Scientist: What surface does this minibinder cover on its target, a flavin reductase like domain-containing protein from Nitrososphaerota?

The target sequence is: MRSRGFAAVSLLTAYHLLHPKPAILVISTDSSGRASGMIASWTTPVSHSPLLVGVSIAPARYTYQLVKSSREFTLNVLDSRYVKQVNFLGTVSGRNRDKLRESGLTIARSKKVKPPHVEEALAVLECAVEKEVEAGDHVFFIARVLEAYAKPEFFDEVYKPEKAKILMHLGGAYYTTVSDELITP

The 89-residue starting binder is: MSREEQLEAQIAEKQAELKELVKQIKQMEKLSVEEFKQLQFQAKDVFDQISAKVIEYYKLQGKSLGMRPPNLGLSPEDNRVFYDHVMLQ

Predicted complex (target, then binder):
């Protein structure tokens, strides 16, 4: 019986132990309706009633300013075939360039919120910020989900793992996706 | 000096500045939350300056960066630390 399989992990990288996480495209707008976004893998459901989600965002990000001021955003779940666009959107600032347009993703109007979504998404959540919690060097935005929709060929009560190859972030510029296998207890 | 040579020098100067900021970010356990946040803002600002200059430099050469990130002049490890703690979240 050995419990000695562990090695220490640097605190610089320790949070990657909670990855893989979906690489989610967060989109928000300024007061003129100009949209920008970022890739955020620190997203989570938070509550069933009301239906709340959370997104942790550093204040230095341009998209933080948009979410804080507009109090609305969309979450866009993307297939792994968009890894180049995701990496681009996560590594380029939208302050001085229209990175959503440059990515080639197709912008579409949302139903309940001002920020658009992308047509390429497997699923979209339209969100309105209810609460902000300072968490060290990040702000955790807690938001109510106003609309949620998904493409039925990829999602029916759960994602279909052989079809919905959700892009998963490992850390840095490393990504993976899910197995085709649906595992049941 | 040509504009291209000016940009090369300016890019190198900002790359060196970013390298120093990343060195400080790597010692985050010794920093207050406020000190770490200030480093994030500073590093993001330097990144934006590098990005703008690299885009201009490529343009003068008839090139485009496309969807590639700008060359930050960082080692692979430091590049990961920068993106992980400044850009990716």
């Amino acid at each position: 019986m050995r419990s000695r399989g562990f090695a220490a992990v640097s605190l610089l990288t320790a949070y990657h132990l909670l990855h893989p996480k979906p690489a989610i495209l967060v989109i928000s707008t300024d007061s003129s309706g100009r949209a920008s976004g970022m890739i955020a893998s620190w997203t989570t459901p938070v509550s069933h009633s009301p239906l709340l989600v959370g997104v942790s965002i550093a204040p230095a990000r341009y998209t933080y300013q948009l979410v804080k001021s507009s109090r609305e955003f969309t979450l866009n779940v993307l297939d792994s075939r968009y890894v180049k666009q995701v990496n681009f959107l996560g590594t380029v600032s939208g302050r001085n360039r229209d990175k959503l347009r440059e990515s080639g993703l197709t912008i579409a109007r949302s139903k309940k919120v001002k920020p658009p979504h992308v047509e390429e998404a497997l699923a979209v959540l339209e969100c309105a910020v209810e609460k902000e919690v300072e968490a060290g060097d990040h702000v955790f935005f807690i938001a109510r989900v106003l609309e949620a929709y998904a493409k039925p060929e990829f999602f029916d009560e759960v994602y279909k793992p052989e079809k919905a190859k959700i892009l998963m972030h490992l850390g840095g510029a490393y990504y993976t996706t899910v197995s085709d296998e649906l595992i049941t207890p | 000096m040509s504009r291209e040579e000016q940009l090369e020098a300016q890019i190198a100067e900002k790359q060196a500045e970013l390298k120093e900021l990343v060195k400080q970010i790597k010692q985050m356990e010794k920093l207050s939350v406020e000190e770490f946040k200030q480093l994030q803002f500073q590093a993001k600002d330097v990144f934006d300056q590098i990005s703008a200059k690299v885009i201009e430099y490529y343009k003068l050469q008839g090139k485009s960066l496309g969807m590639r990130p700008p060359n930050l002049g960082l080692s692979p490890e430091d590049n990961r630390v920068f993106y992980d703690h400044v850009m990716l979240q």

Colleague: It covers a patch of loops, strands and helices with both charged and greasy side chains. The binder's second helix lies against target Asp137 and Arg95, while its third helix and tail reach target Thr91, Gly172 and Trp42. Structures and outcomes here come from a prediction model and its interface score, not from lab measurements. Each trial makes several swaps in the parent sequence, the best binder so far, so individual effects can only be inferred.

Scientist: The first trial changes Phe36 to Leu, Phe47 to Ile, Ile55 to Leu and Met87 to Glu. What happens?

Colleague: It scores far below the start, with no reliable placement on the target. Met87, in the third helix, originally rests against target Thr91 and Val92. A charge may be costly there, though the three second-helix swaps could also matter.

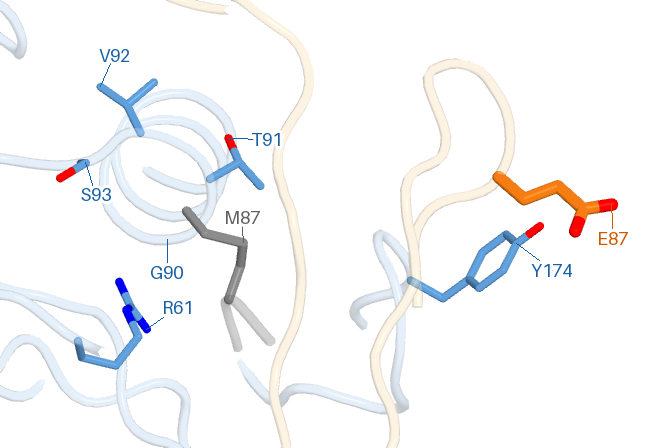
Met87 to Glu, overlaid on the earlier pose near target Arg61, Thr91 and Val92, with the old side chain gray, the new orange and target residues blue. Throughout, dashed lines are the polar contacts of just the one model drawn; only those that persist from model to model count as bonds in the text.

Scientist: What about Lys37 to Val, Gln40 to Arg, Asp84 to Asn and Leu88 to Asn?

Colleague: That is inferior by the score, and the binder shifts. Position 40 loses its hydrogen bond to target Asp137. In the tail, polar Asn88 gives up leucine's packing against target Gly90 and Gly172. New hydrogen bonds from Asn84 to target Ala173 and Tyr174 apparently do not compensate.

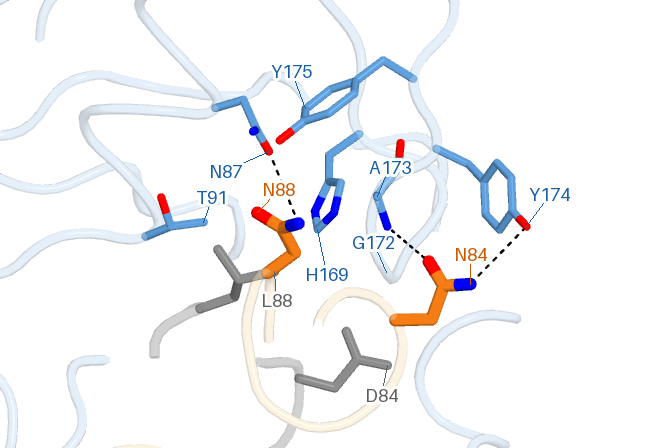
Leu88 to Asn and Asp84 to Asn, near target Gly172, Ala173 and Tyr174.

Scientist: And Glu29 to Pro, Phe36 to Ile, Arg80 to Met and Leu88 to Ile?

Colleague: It scores about level, so the parent sequence stays. Ile36 still meets target Asp137, Ile88 still meets target Gly90, and Met80 settles against target Gly172. Exchanging hydrophobic side chains at 36 and 88 seems tolerable.

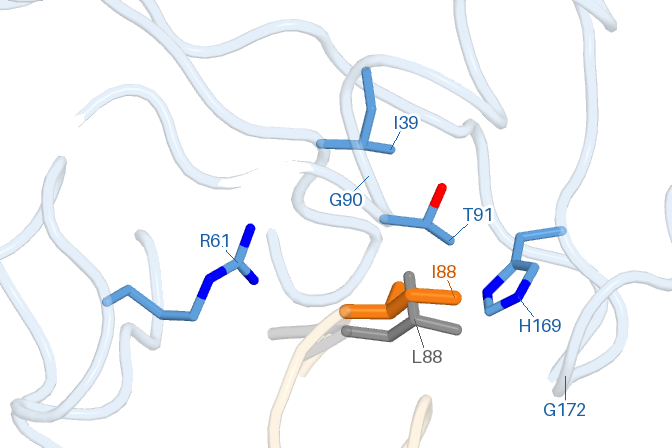
Leu88 to Ile, among target Ile39, Arg61 and Gly90.

Scientist: How do Ala9 to Lys, Phe47 to Asn, Arg68 to Asn and Arg80 to Gln fare?

Colleague: They score above the start, and all four carry forward. In the third helix, Arg80 only grazes the target, whereas Gln80 lies against target Gly172, Ala173 and Tyr174 and hydrogen bonds to the alanine's backbone. A shorter, neutral amide plausibly fits this turn better. The other swapped residues make little or no contact.

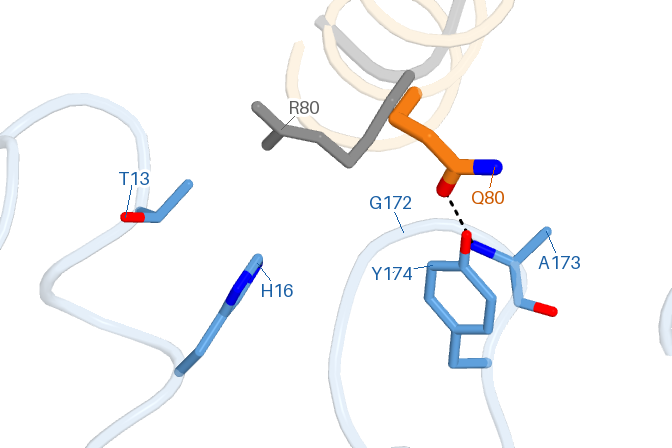
Arg80 to Gln, beside target Gly172, Ala173 and Tyr174.

Scientist: Next come Gln40 to Tyr, Gly66 to Lys, Asn68 to Ser and Gln80 to Asn.

Colleague: That design is far inferior by the score. Asn80 keeps the backbone hydrogen bond but loses packing against target Ala173 and Tyr174, perhaps because it is shorter. Tyr40 gains contact with target Ala58, however, so the contacts explain the drop only partly.

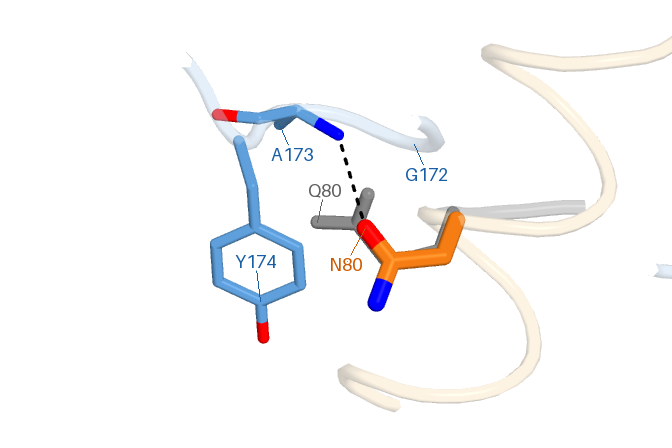
Gln80 to Asn, beside target Gly172, Ala173 and Tyr174.

Scientist: What of Phe36 to Tyr, Lys44 to Asp, Pro70 to Ile and His85 to Pro?

Colleague: It falls far below the parent sequence, and its pose is uncertain. In the parent, Lys44 hydrogen bonds to target Ser93, and His85 to the backbone of target Leu12. Proline lacks a backbone amide hydrogen and may disrupt the third helix.

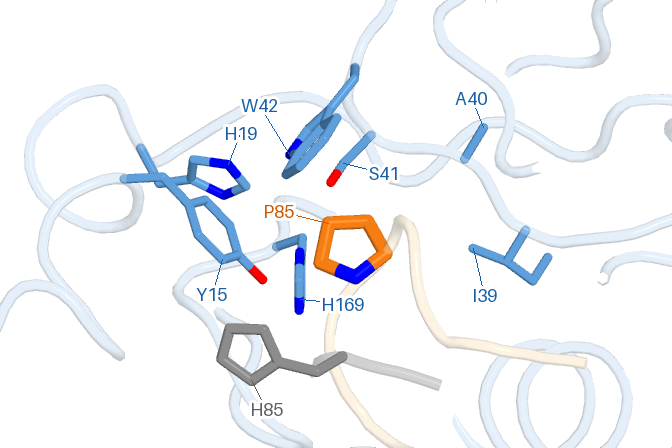
His85 to Pro, overlaid on the earlier pose near target Tyr15 and Trp42.

Scientist: Suppose we take Lys26 to Arg, Met28 to Tyr, Asp84 to Asn and Met87 to His.

Colleague: The result scores far below the parent sequence, again without a dependable pose. Asp84 had hydrogen bonds to target Tyr15, His16 and Gly172, which removing its charge could disturb. A rigid, polar histidine may also fit against target Thr91 less easily than methionine.

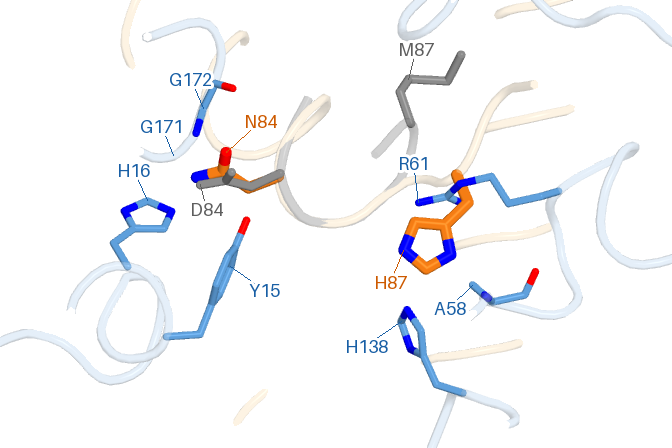
Asp84 to Asn and Met87 to His, overlaid on the earlier pose near target Tyr15, His16 and Arg61.

Scientist: How about Phe36 to Met, Lys44 to Met, Ile55 to Val and Pro69 to Ala?

Colleague: This set is superior by the score and becomes the parent sequence. Met36 preserves contact with target Asp137. Met44 gives up lysine's hydrogen bond to target Ser93, which binder Asp48 now makes, and binder Gly66 gains a backbone hydrogen bond to target Arg97. Removing a positive charge near target Arg61 may help.

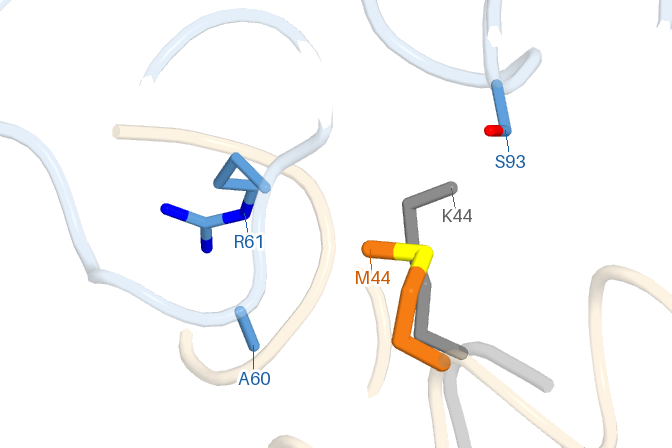
Lys44 to Met, near target Ala60, Arg61 and Ser93.

Scientist: And Asp48 to Tyr, Tyr83 to Leu and Met87 to Asn?

Colleague: By the score, that is far inferior. In the second helix, Tyr48 touches target Ser93 and Arg95 but loses aspartate's hydrogen bond and salt bridge. Leu83 and Asn87 both give up packing against target Thr91. Asn87 forms hydrogen bonds instead, seemingly too little to repay the losses.

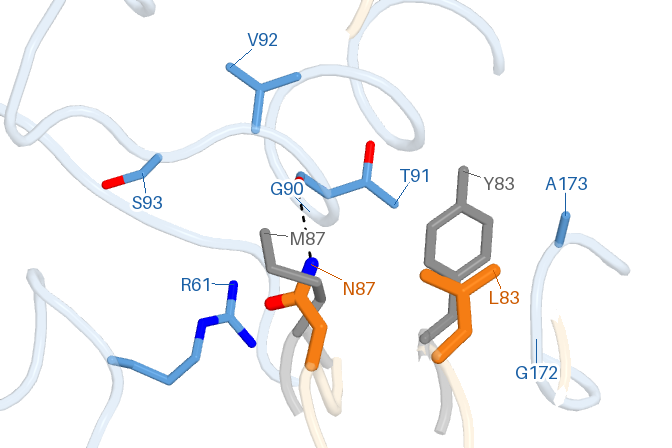
Met87 to Asn and Tyr83 to Leu, near target Arg61, Thr91 and Gly172.

Scientist: What do Met44 to Gly, Ala69 to Ser and Leu88 to Tyr do?

Colleague: They leave the score about unchanged and are not kept. The larger Tyr88 reaches target Ile39 and His169 and hydrogen bonds to target Tyr175, while Ser69 bonds to target Thr91. Hydrogen bonds to target Arg97 and Ser41 disappear elsewhere, possibly cancelling those gains.

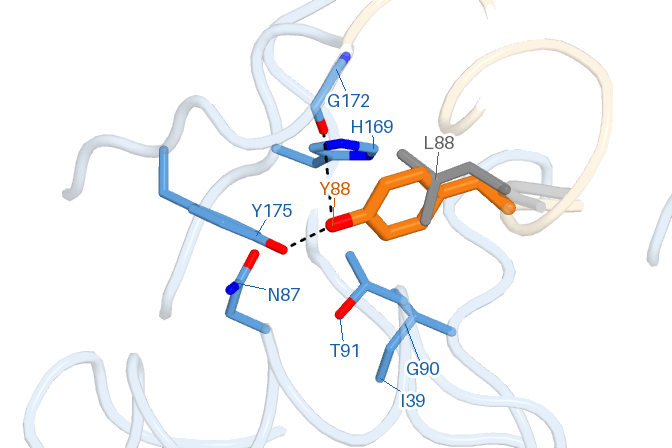
Leu88 to Tyr, among target Ile39, His169 and Tyr175.

Scientist: Then Ile25 to Leu, Lys53 to Leu and His85 to Ser?

Colleague: That scores above the parent sequence and replaces it. The swapped residues' contacts do not explain why: Leu25 and Ser85 only brush target Leu12, histidine's hydrogen bond is gone, and Leu53 has no lasting contact. A smaller residue at 85 might let its neighbours settle, since binder Asp84 and Gln89 gain backbone hydrogen bonds to target Tyr15 and Ser41, respectively.

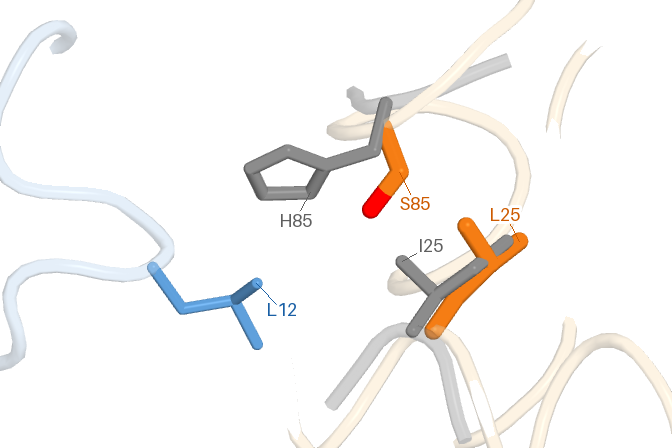
His85 to Ser and Ile25 to Leu, beside target Leu12.

Scientist: Where do Gln40 to Phe, Asn68 to Asp, Met87 to Ser and Gln89 to Arg land?

Colleague: Far below the new parent sequence. Phe40 cannot supply glutamine's hydrogen bond to target Asp137, and Asp68 loses the bond to target Arg97. Small Ser87 sheds methionine's packing, while Arg89, at the binder's tip, loses hydrogen bonds to target Ser41, Trp42 and His138. Any of these could contribute.

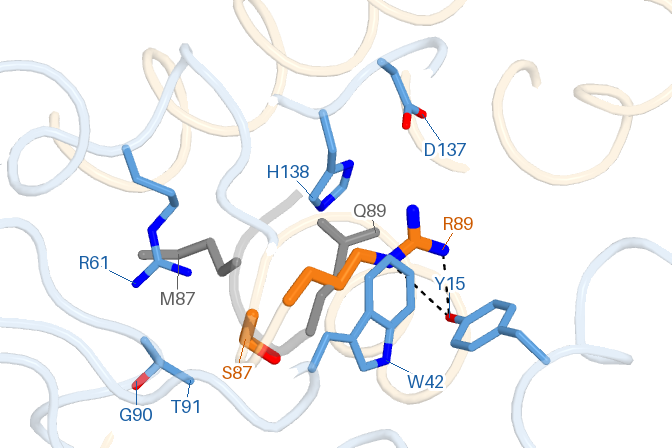
Gln89 to Arg and Met87 to Ser, near target Trp42, Arg61 and His138.

Scientist: Consider Met28 to Gln, Met44 to Leu, Ala69 to Asn and Pro70 to Glu.

Colleague: This trial is far inferior by the score, for no obvious reason in the contacts. Gln28 loses target Leu11, but Leu44 retains target Ala60 and Arg61, and Asn69 adds a hydrogen bond to target Thr91. Losing proline may loosen the binder's loop.

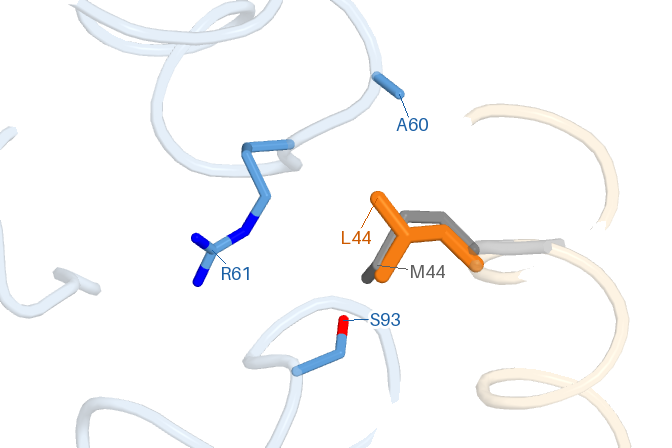
Met44 to Leu, near target Ala60, Arg61 and Ser93.

Scientist: What follows from Met36 to Arg, Asp48 to Trp, Ser51 to Trp and Gln89 to Trp?

Colleague: The design scores far below the parent sequence and cannot be placed with confidence. Tryptophan cannot reproduce the salt bridge from Asp48 to target Arg95, and its bulk may crowd the space Gln89 occupies beside target Trp42.

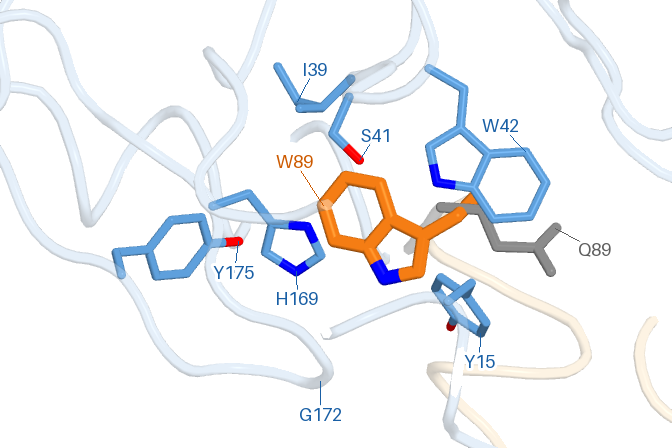
Gln89 to Trp, near target Tyr15, Ser41 and Trp42.

Scientist: And Val33 to Glu, Met44 to Asp, Leu88 to Phe and Gln89 to Asn?

Colleague: That is inferior by the score, despite plausible contacts. Phe88 keeps leucine's partners, and Asn89 makes a rearranged set of hydrogen bonds. Asp44 trades packing against target Ala60 and Arg61 for a salt bridge to target Arg95, while binder Asp48 loses its bond to target Ser93. The two aspartates may compete.

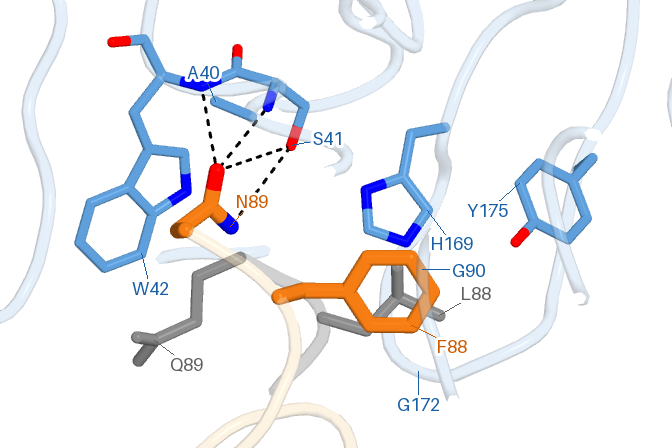
Leu88 to Phe and Gln89 to Asn, near target Ser41, Trp42 and His169.

Scientist: How do Val33 to Thr, Pro70 to Phe, Asp84 to Glu and Gln89 to Leu compare?

Colleague: They score below the parent sequence. The longer Glu84 still bonds to target Tyr15 and His16 but misses the backbone of target Gly172. Leu89 stays against target Trp42 yet loses the backbone pairing there and with target Ser41. Side-chain length and polarity may both matter here.

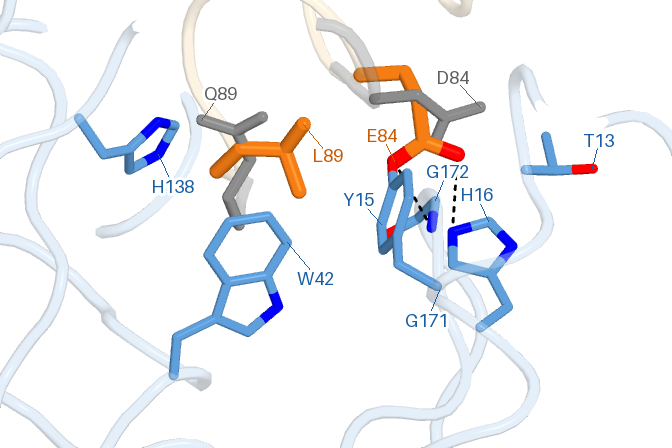
Gln89 to Leu and Asp84 to Glu, near target Tyr15, His16 and Trp42.

Scientist: What about Val33 to Ser, Asp48 to Ser, Met67 to Leu and Gln89 to Thr?

Colleague: The score puts it far below the parent sequence. Ser33 and Leu67 preserve their positions' contacts, so suspicion falls on the others. Ser48 loses the salt bridge to target Arg95, and Thr89 loses backbone pairing with target Ser41 and Trp42.

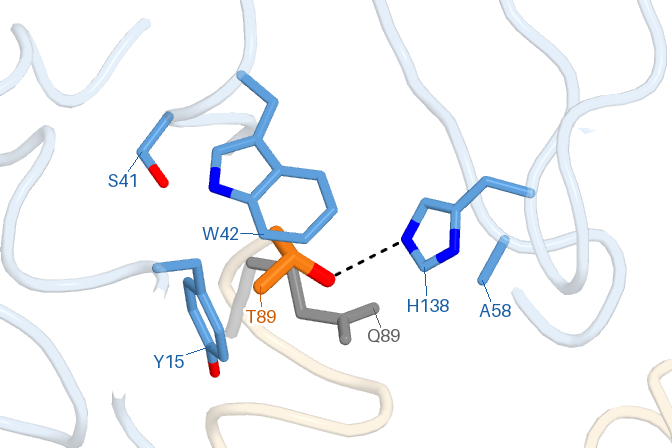
Gln89 to Thr, near target Ser41, Trp42 and His138.

Scientist: And Ser51 to Asp, Asn68 to Val, Ala69 to Val and Tyr83 to Asn?

Colleague: It roughly ties, so the parent sequence stands. Asp51 adds a salt bridge to target Arg97, Val68 keeps the backbone bond to that arginine, and Val69 meets target Val92. The smaller Asn83 loses packing against target Thr91 and Ala173, perhaps offsetting the gains.

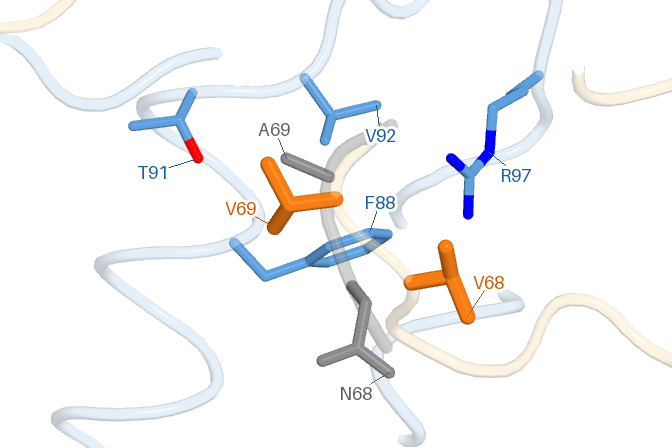
Asn68 to Val and Ala69 to Val, near target Val92 and Arg97.

Scientist: Which design is best overall?

Colleague: The one combining Lys9, Asn47, Asn68 and Gln80 with Met36, Met44, Val55 and Ala69, then Leu25, Leu53 and Ser85. It scores far above the start, with a confidently predicted interface.

Its sequence is: MSREEQLEKQIAEKQAELKELVKQLKQMEKLSVEEMKQLQFQAMDVNDQISALVVEYYKLQGKSLGMNAPNLGLSPEDNQVFYDSVMLQ

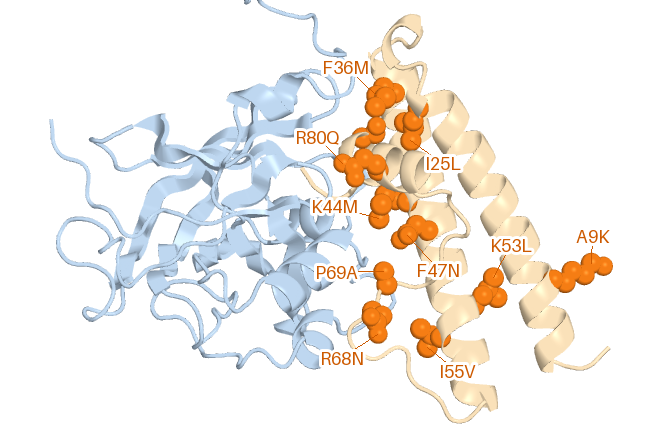
The whole final complex, with the target pale blue, the binder pale orange and side chains that differ from the start as orange spheres.

Scientist: So what does this target want from a binder?

Colleague: The predictions favor well-fitted polar side chains: Gln40 for target Asp137, Asp48 for target Arg95 and Ser93, Asp84 for target His16 and Gly172, and Gln89 for target Ser41, Trp42 and His138. They also favor flexible, hydrophobic Met87 against target Arg61, Thr91 and Val92. Every trial replacing one of these scores lower, though always with other swaps alongside.

Around them, the predictions favor hydrophobic packing at binder positions 28, 36, 67 and 88, with some freedom of shape. Neutral Gln80, uncharged Met44 and small Ser85 each accompany a gain. They argue against aspartate at 44, proline in the third helix, polar replacements at 87 and bulky ones at 40, 48 or 89. Extra contacts do little for predicted binding when established ones are lost in exchange.